Interviewer: Which surface does this nanobody cover on its target, a putative L-shaped tail fiber protein from a prokaryotic dsDNA virus?

Designer: Mostly strands, with some neighboring loops. Structures and binding effects alike are computed, not measured, and may be mistaken.

Interviewer: The target reads: MSAGYYHFIIEQGATFRHTLTLKDSAGSLVNLTGYTGAEMDLRKNQDDSSEVLTLTTGNSRITLGGSAGTVILEISATDTASLTVGDGVYDLELTDANSKIYRIMEGTYSVRGNTSR

The starting binder, numbered sequentially along its chain, reads: QVQLQESGGGLVQAGGSLRLSCAASGRTSNITIRAWFRQTPGKEREFVAAIVREGGFLLYADSVKGRLTISRGNAKNTVSLQMNVLKPDDTAVYYCAAVSRDGSRRSDYWGQGTQVTVSS

The two are predicted to dock like this:
């Protein structure tokens, strides 16, 4: 099975950190100042109503970089250690100042453990 | 269903440029994202760049910022990846990908890949 649009590898017990840069169609950085939030939901299956883990701006697992146009995703080593080894799906949404929601990324992830190498 | 065909790969010297293209055919009206990935032997596929239909956003991995540019191609249902100031570390098979959505159902499509080799 091919990975989705963007495949993340999460190593149990290691800090997960990933940075994306957004540009508009003209190639200019998107100014994220004024965006009210971001959310990335990890799920085992795309139809599941319950998340395995949620990353948000509110829980500090997503940092929006304002005029730099960056979206930083971070899961602490403590939290990655608690994830179950296996595969899942995710999406990443941004909410602008007018409450419009944009799904800017989606795909699959794998959690790899020390004993699964 | 969707079929994707990459073109434009080849051998280039470090510092050089290549332009990759990906044509989509079939049921393309539901495509929400077009993307490029790359893979070196023994490693997982790595995200490079994407065009998101919603909002018109372009996304780039941090590892390629400033050097690789995704854009719509000249032909309908075509996306391009302009690759500038190429480094030997950019050597990989480059895959075009598409995400299609029908309600809550996501389908992912991949091309067969095109080899890019950057010599020092």
């Amino acid at each position: 099975m091919s990975a989705g649009y963007y495949h993340f590898i999460i190593e149990q017990g290691a800090t997960f950190r990933h940075t994306l840069t957004l540009k508009d169609s003209a190639g200019s950085l998107v100014n994220l100042t004024g965006y009210t939030g971001a959310e990335m939901d990890l799920r085992k299956n795309q139809d599941d109503s319950s998340e395995v883990l949620t990353l948000t701006t509110g829980n500090s697992r997503i940092t929006l970089g304002g005029s730099a146009g960056t979206v930083i995703l971070e899961i602490s080593a403590t939290d990655t250690a608690s994830l179950t080894v296996g595969d899942g799906v995710y999406d990443l949404e941004l909410t602008d100042a007018n409450s419009k929601i944009y799904r800017i990324m989606e795909g699959t992830y794998s959690v790899r453990g020390n004993t699964s190498r | 269903q969707v079929q994707l065909q990459e073109s434009g790969g080849g051998l280039v010297q470090a510092g050089g440029s290549l332009r990759l293209s990906c044509a989509a055919s079939g049921r393309t009206s539901n495509i929400t994202i077009r993307a490029w990935f790359r893979q070196t032997p023994g490693k997982e596929r790595e995200f490079v760049a994407a065009i998101v239909r919603e909002g018109g956003f372009l996304l780039y991995a941090d590892s390629v910022k400033g050097r690789l540019t995704i854009s719509r191609g000249n032909a309908k249902n075509t996306v391009s990846l302009q690759m500038n100031v190429l480094k030997p570390d950019d050597t990989a098979v480059y895959y075009c990908a598409a995400v299609s959505r029908d309600g809550s159902r996501r389908s992912d499509y991949w091309g067969q890949g095109t080899q890019v080799t950057v010599s020092s």

Is any binding benefit predicted from G55D with L58M?

Designer: None; the pair is a predicted liability. In CDR2, G55 grazes target Y102, while L58 lies against target K23 and D24, with a backbone hydrogen bond to K23. The candidate has no reliable placement, so neither substitution can be singled out.

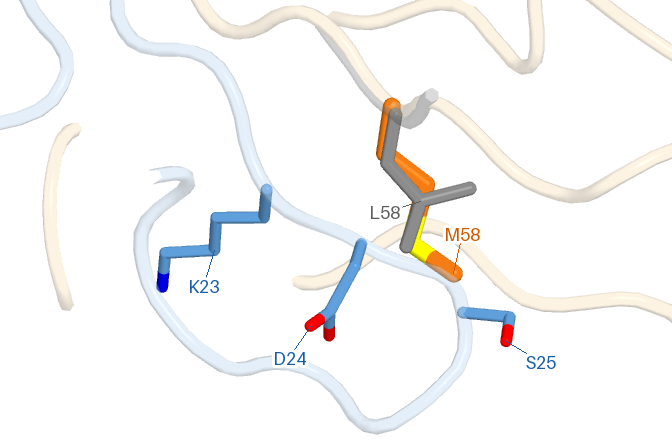
L58M near target K23, D24 and S25, with the old side chain gray, the new one orange and the target blue. Each close-up shows one of several predicted models, with close polar atoms joined by dashes; a bond that most other predictions lack is treated as absent in the text.

Interviewer: Do E54S and L58Y push predicted affinity up or down?

Designer: Up, and both carry forward. Like E54, S54 touches target Y102, but it adds a hydrogen bond to the backbone of target R103. The larger Y58 keeps leucine's contacts and reaches target S25. Either could explain the gain.

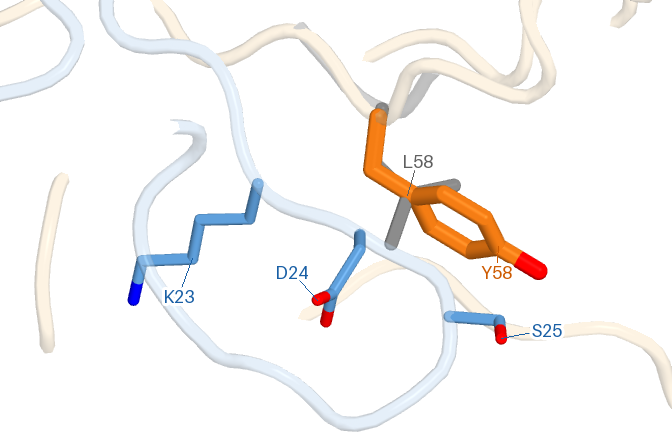
L58Y beside target K23, D24 and S25.

Interviewer: Is A35K an improvement or a regression over the incumbent?

Designer: A large predicted improvement, and it stays. In CDR1, alanine touches target Y5. Lysine instead lies along target M105 and hydrogen-bonds to the backbone of target E106, while binder I33 and F47 also gain M105. Its long chain and terminal amine seem suited to covering a hydrophobic residue while reaching a backbone oxygen.

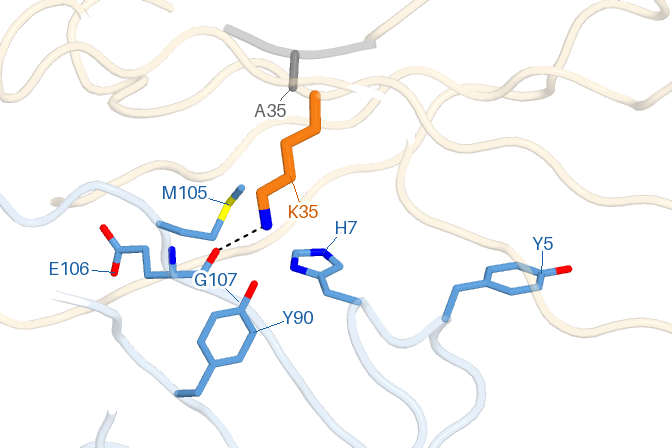
A35K with target Y5, H7, M105 and E106.

Interviewer: Any benefit from I33L?

Designer: None; predicted binding falls sharply. I33 in CDR1 rests against target M105 and E106, and with leucine the complex becomes uncertain. Both are hydrophobic, so the position of the branch may matter.

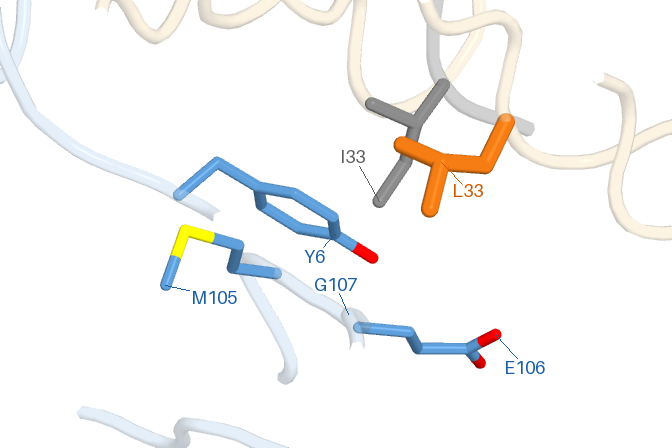
I33L near target M105 and E106.

Interviewer: Which way does Y58D move things?

Designer: Far down, in the prediction, with no dependable binding arrangement. Aspartate presumably forfeits the ring's coverage of target K23 through S25 and brings negative charge near target D24.

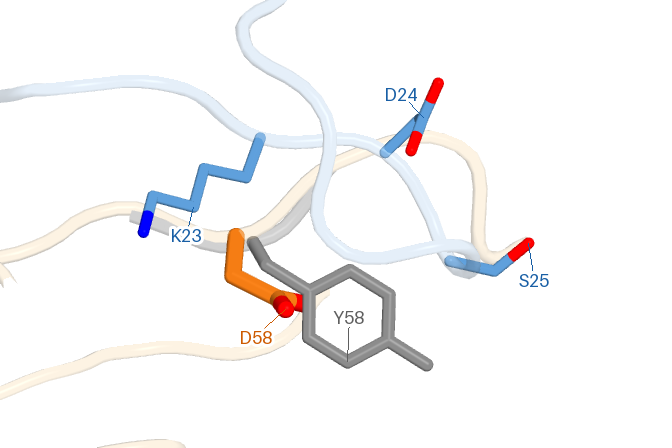
Y58D overlaid on the earlier pose, beside target K23, D24 and S25.

Interviewer: Improvement or regression with V99P?

Designer: A large predicted regression. V99 in CDR3 contacts target E106, whereas the proline candidate cannot be placed reliably. Proline restricts the backbone and lacks an amide hydrogen, which may distort the loop's base.

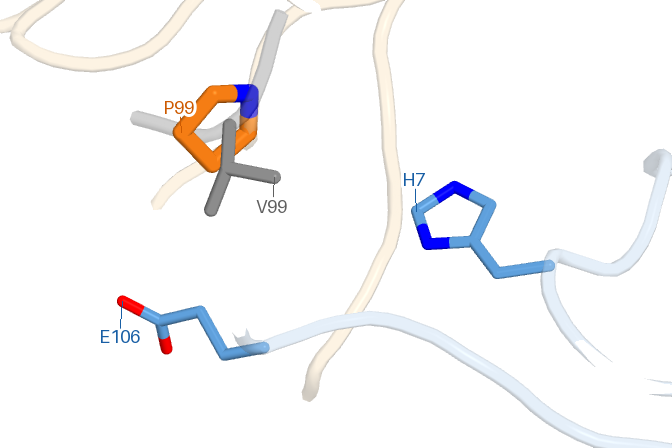
V99P overlaid on the earlier pose, near target H7 and E106.

Interviewer: Do S54F and D108N bring any benefit?

Designer: No, a heavy predicted loss, with the geometry unresolved. Phenylalanine lacks the hydroxyl serine can offer the backbone of target R103. Binder D108 in CDR3 only skims target G107 and T108, but its share of the loss is unknown.

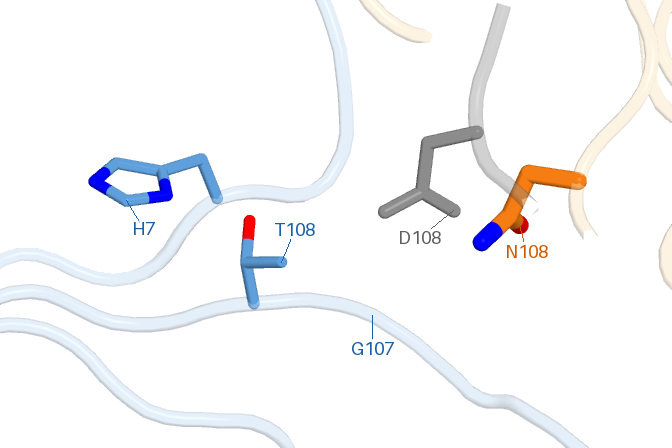
D108N near target H7, G107 and T108.

Interviewer: Does L59I send expected affinity up or down?

Designer: Up, so it joins the incumbent. This CDR2 leucine contacts target L22, I104 and M105; isoleucine keeps those and adds target L20, apparently fitting the hydrophobic patch better. Binder T32 also gains a hydrogen bond to target E106, and binder A50 meets target M105.

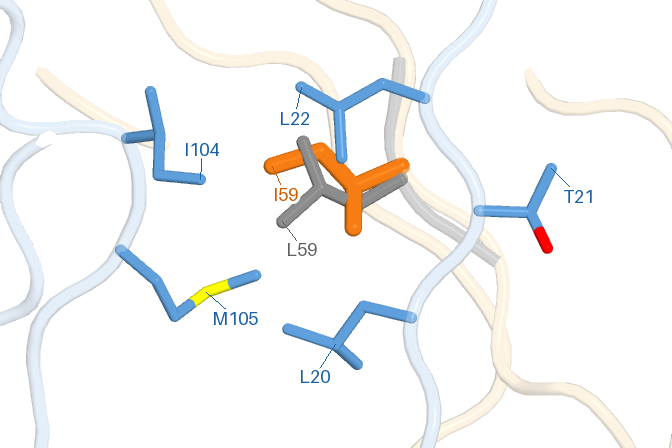
L59I among target L20, L22, I104 and M105.

Interviewer: How does R101W compare with the incumbent?

Designer: It is a major predicted regression. R101 in CDR3 forms a salt bridge with target E106, despite the like charge of target R103 nearby. Tryptophan cannot supply that bridge, which may be why no convincing complex emerges.

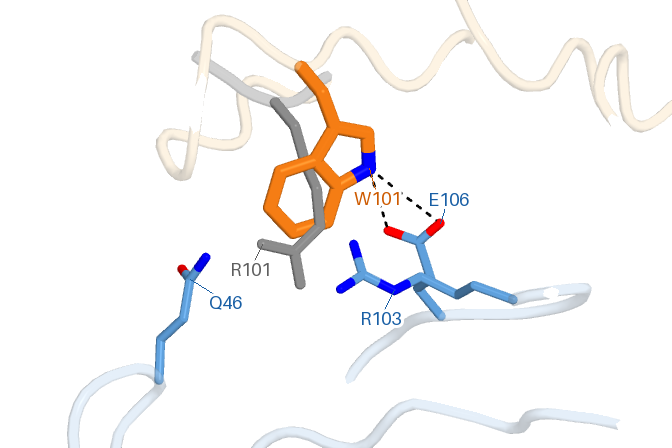
R101W near target Q46, R103 and E106.

Interviewer: Any benefit from F57L with R101L?

Designer: None; they are a serious predicted liability, leaving the placement doubtful. F57 in CDR2 nestles among target L22, V30, Y102 and I104, where leucine offers less surface. Binder position 101 again loses its charge, so the blame cannot be divided.

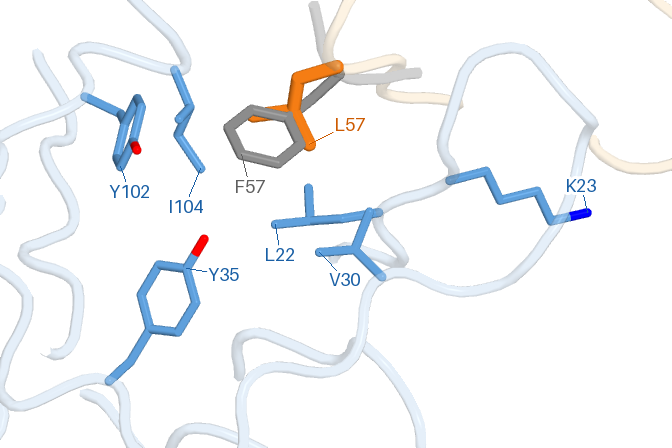
F57L among target L22, V30, Y102 and I104.

Interviewer: Up or down for I59T?

Designer: Steeply down, by prediction, and the interface is no longer well defined. Threonine keeps the branching but is smaller and polar, probably a poor match for target L20, L22, I104 and M105.

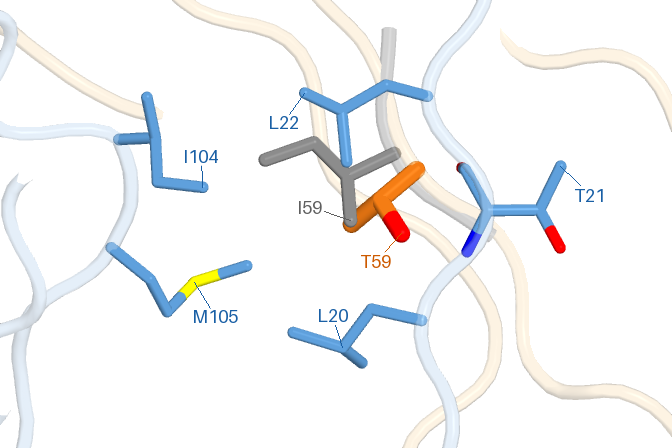
I59T overlaid on the earlier pose, among target L20, L22, I104 and M105.

Interviewer: Is S54E with I59L an improvement or a regression?

Designer: A large predicted regression. Both restore starting residues. E54 still bonds to the backbone of target R103, but L59 misses target L20. Binder A50 loses target M105, and framework R45 loses a hydrogen bond to target Y5. Poorer packing is plausible, though neither substitution is isolated.

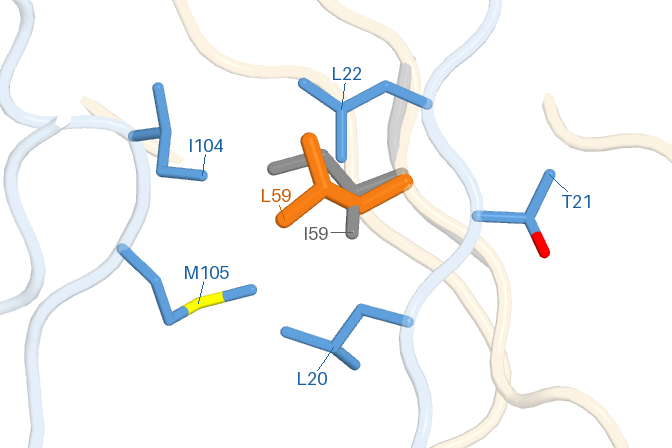
I59L among target L20, L22, I104 and M105.

Interviewer: Is there a benefit from G55V with V99Y?

Designer: No, predicted binding is much weaker, without a trustworthy structure. Valine may strain the CDR2 turn beside target Y102, or tyrosine may crowd the spot where binder V99 meets target E106.

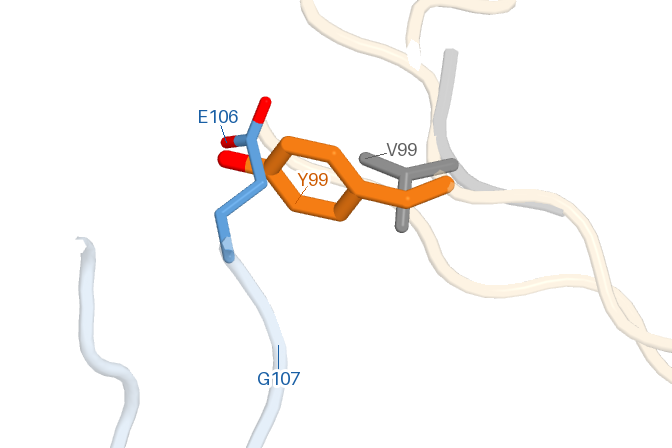
V99Y overlaid on the earlier pose, near target E106 and G107.

Interviewer: Which direction does T32V take us?

Designer: A long way down in predicted affinity. In CDR1, threonine hydrogen-bonds to target E106, which valine merely brushes. The binder's R45 and A50 contacts disappear too. The two side chains have similar shapes, so the hydroxyl probably matters.

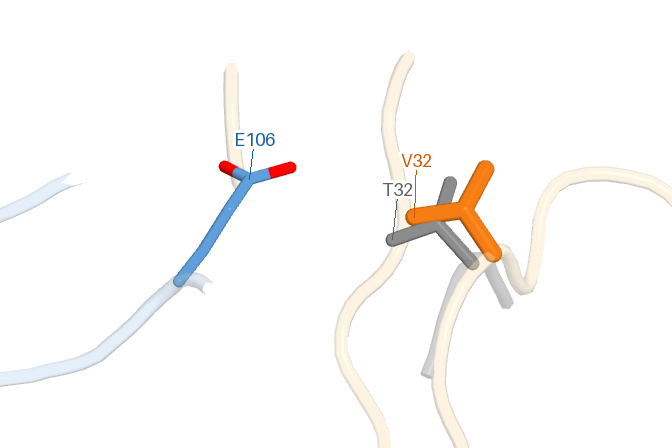
T32V beside target E106.

Interviewer: Do T32I and I59V improve on the incumbent?

Designer: They are predicted to fall far behind, with an uncertain orientation. Isoleucine lacks threonine's hydroxyl for target E106, and valine has one carbon fewer for the patch around target L20. Either could hurt.

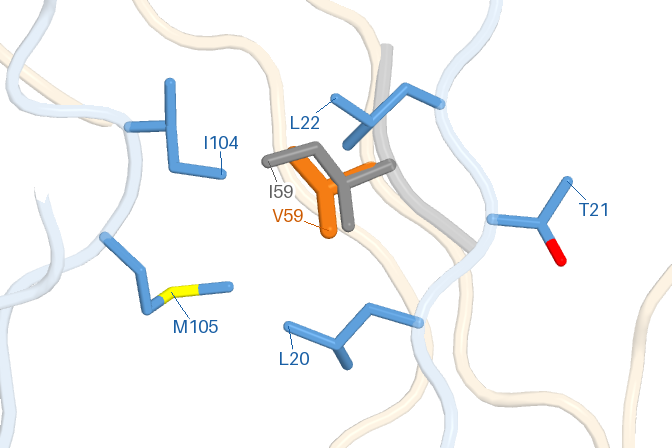
I59V among target L20, L22, I104 and M105.

Interviewer: Any benefit from I33Y with Y58R?

Designer: None; the predicted penalty is large, and the binder finds no clear seat. Tyrosine may be too bulky against target M105 and E106. Arginine could pair with target D24, but it gives up the ring and neighbors positively charged target K23.

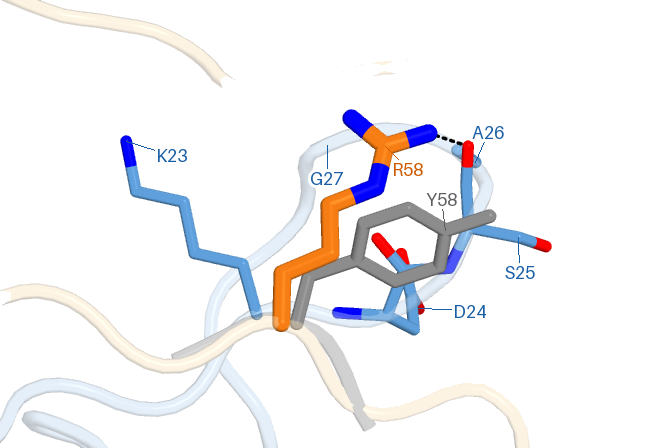
Y58R beside target K23, D24 and S25.

Interviewer: Do S54M and R106Y move the prediction up or down?

Designer: Sharply down. Methionine removes the hydroxyl near target R103. Binder R106 in CDR3 lies against target V89, E106 and G107, with a backbone hydrogen bond to target Q46, and a rigid, neutral ring may fit poorly there. The new contacts are too uncertain to tell.

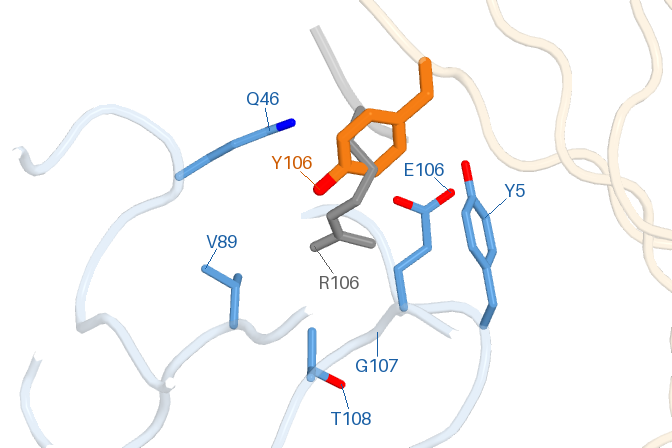
R106Y near target Q46, V89, E106 and G107.

Interviewer: Is G55D alone an improvement or a regression?

Designer: A large predicted regression, with no credible docking position. Glycine's faint contact with target Y102 doesn't explain that. Since the valine-containing candidate also suffers, the turn may need glycine's flexibility.

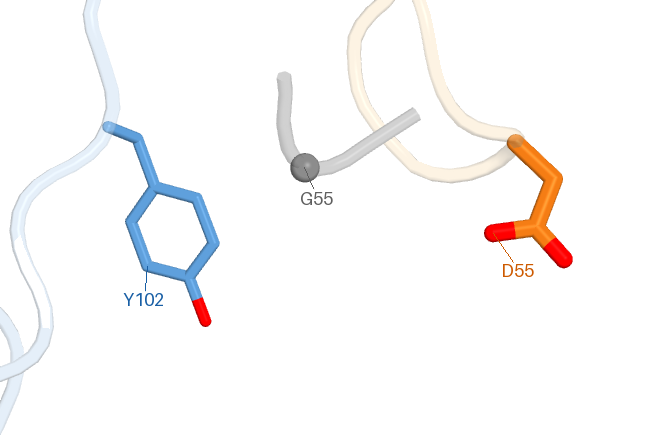
G55D overlaid on the earlier pose, near target Y102.

Interviewer: Which design comes out best overall?

Designer: The one carrying A35K, E54S, L58Y and L59I. It is predicted to bind far better than the start, with a confidently modelled interface.

Its sequence is: QVQLQESGGGLVQAGGSLRLSCAASGRTSNITIRKWFRQTPGKEREFVAAIVRSGGFYIYADSVKGRLTISRGNAKNTVSLQMNVLKPDDTAVYYCAAVSRDGSRRSDYWGQGTQVTVSS

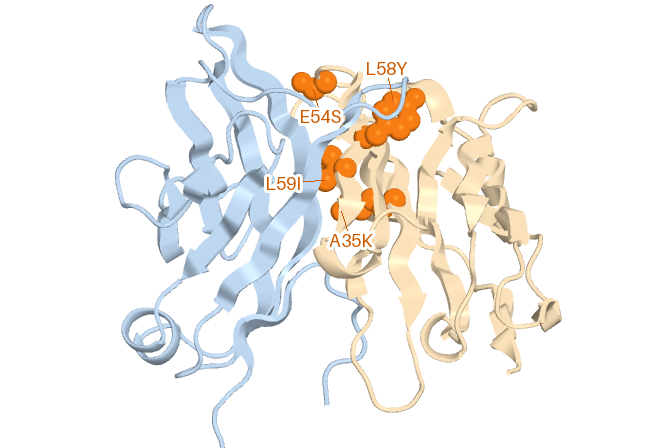
The final complex, with the target pale blue, the binder pale orange and the changed side chains as orange spheres.

Interviewer: What does this target want from a binder?

Designer: The predictions favor hydrophobic coverage of target L20, L22, I104 and M105, with binder I59 central and F57 and framework F47 alongside. Binder Y58 and Y60 hold target K23 and T21 through backbone hydrogen bonds. Around target M105 and E106, the predictions favor the binder's T32 hydroxyl, branched I33, long K35 and positively charged R101. Binder S54 and Y58 are favored as a pair, and G55 and V99 are best kept.

On the binder, avoid polarity at 59, acids at 55 and 58, proline at 99, and removing the polar partners of target E106. Even a change as small as I33L can carry a large predicted cost.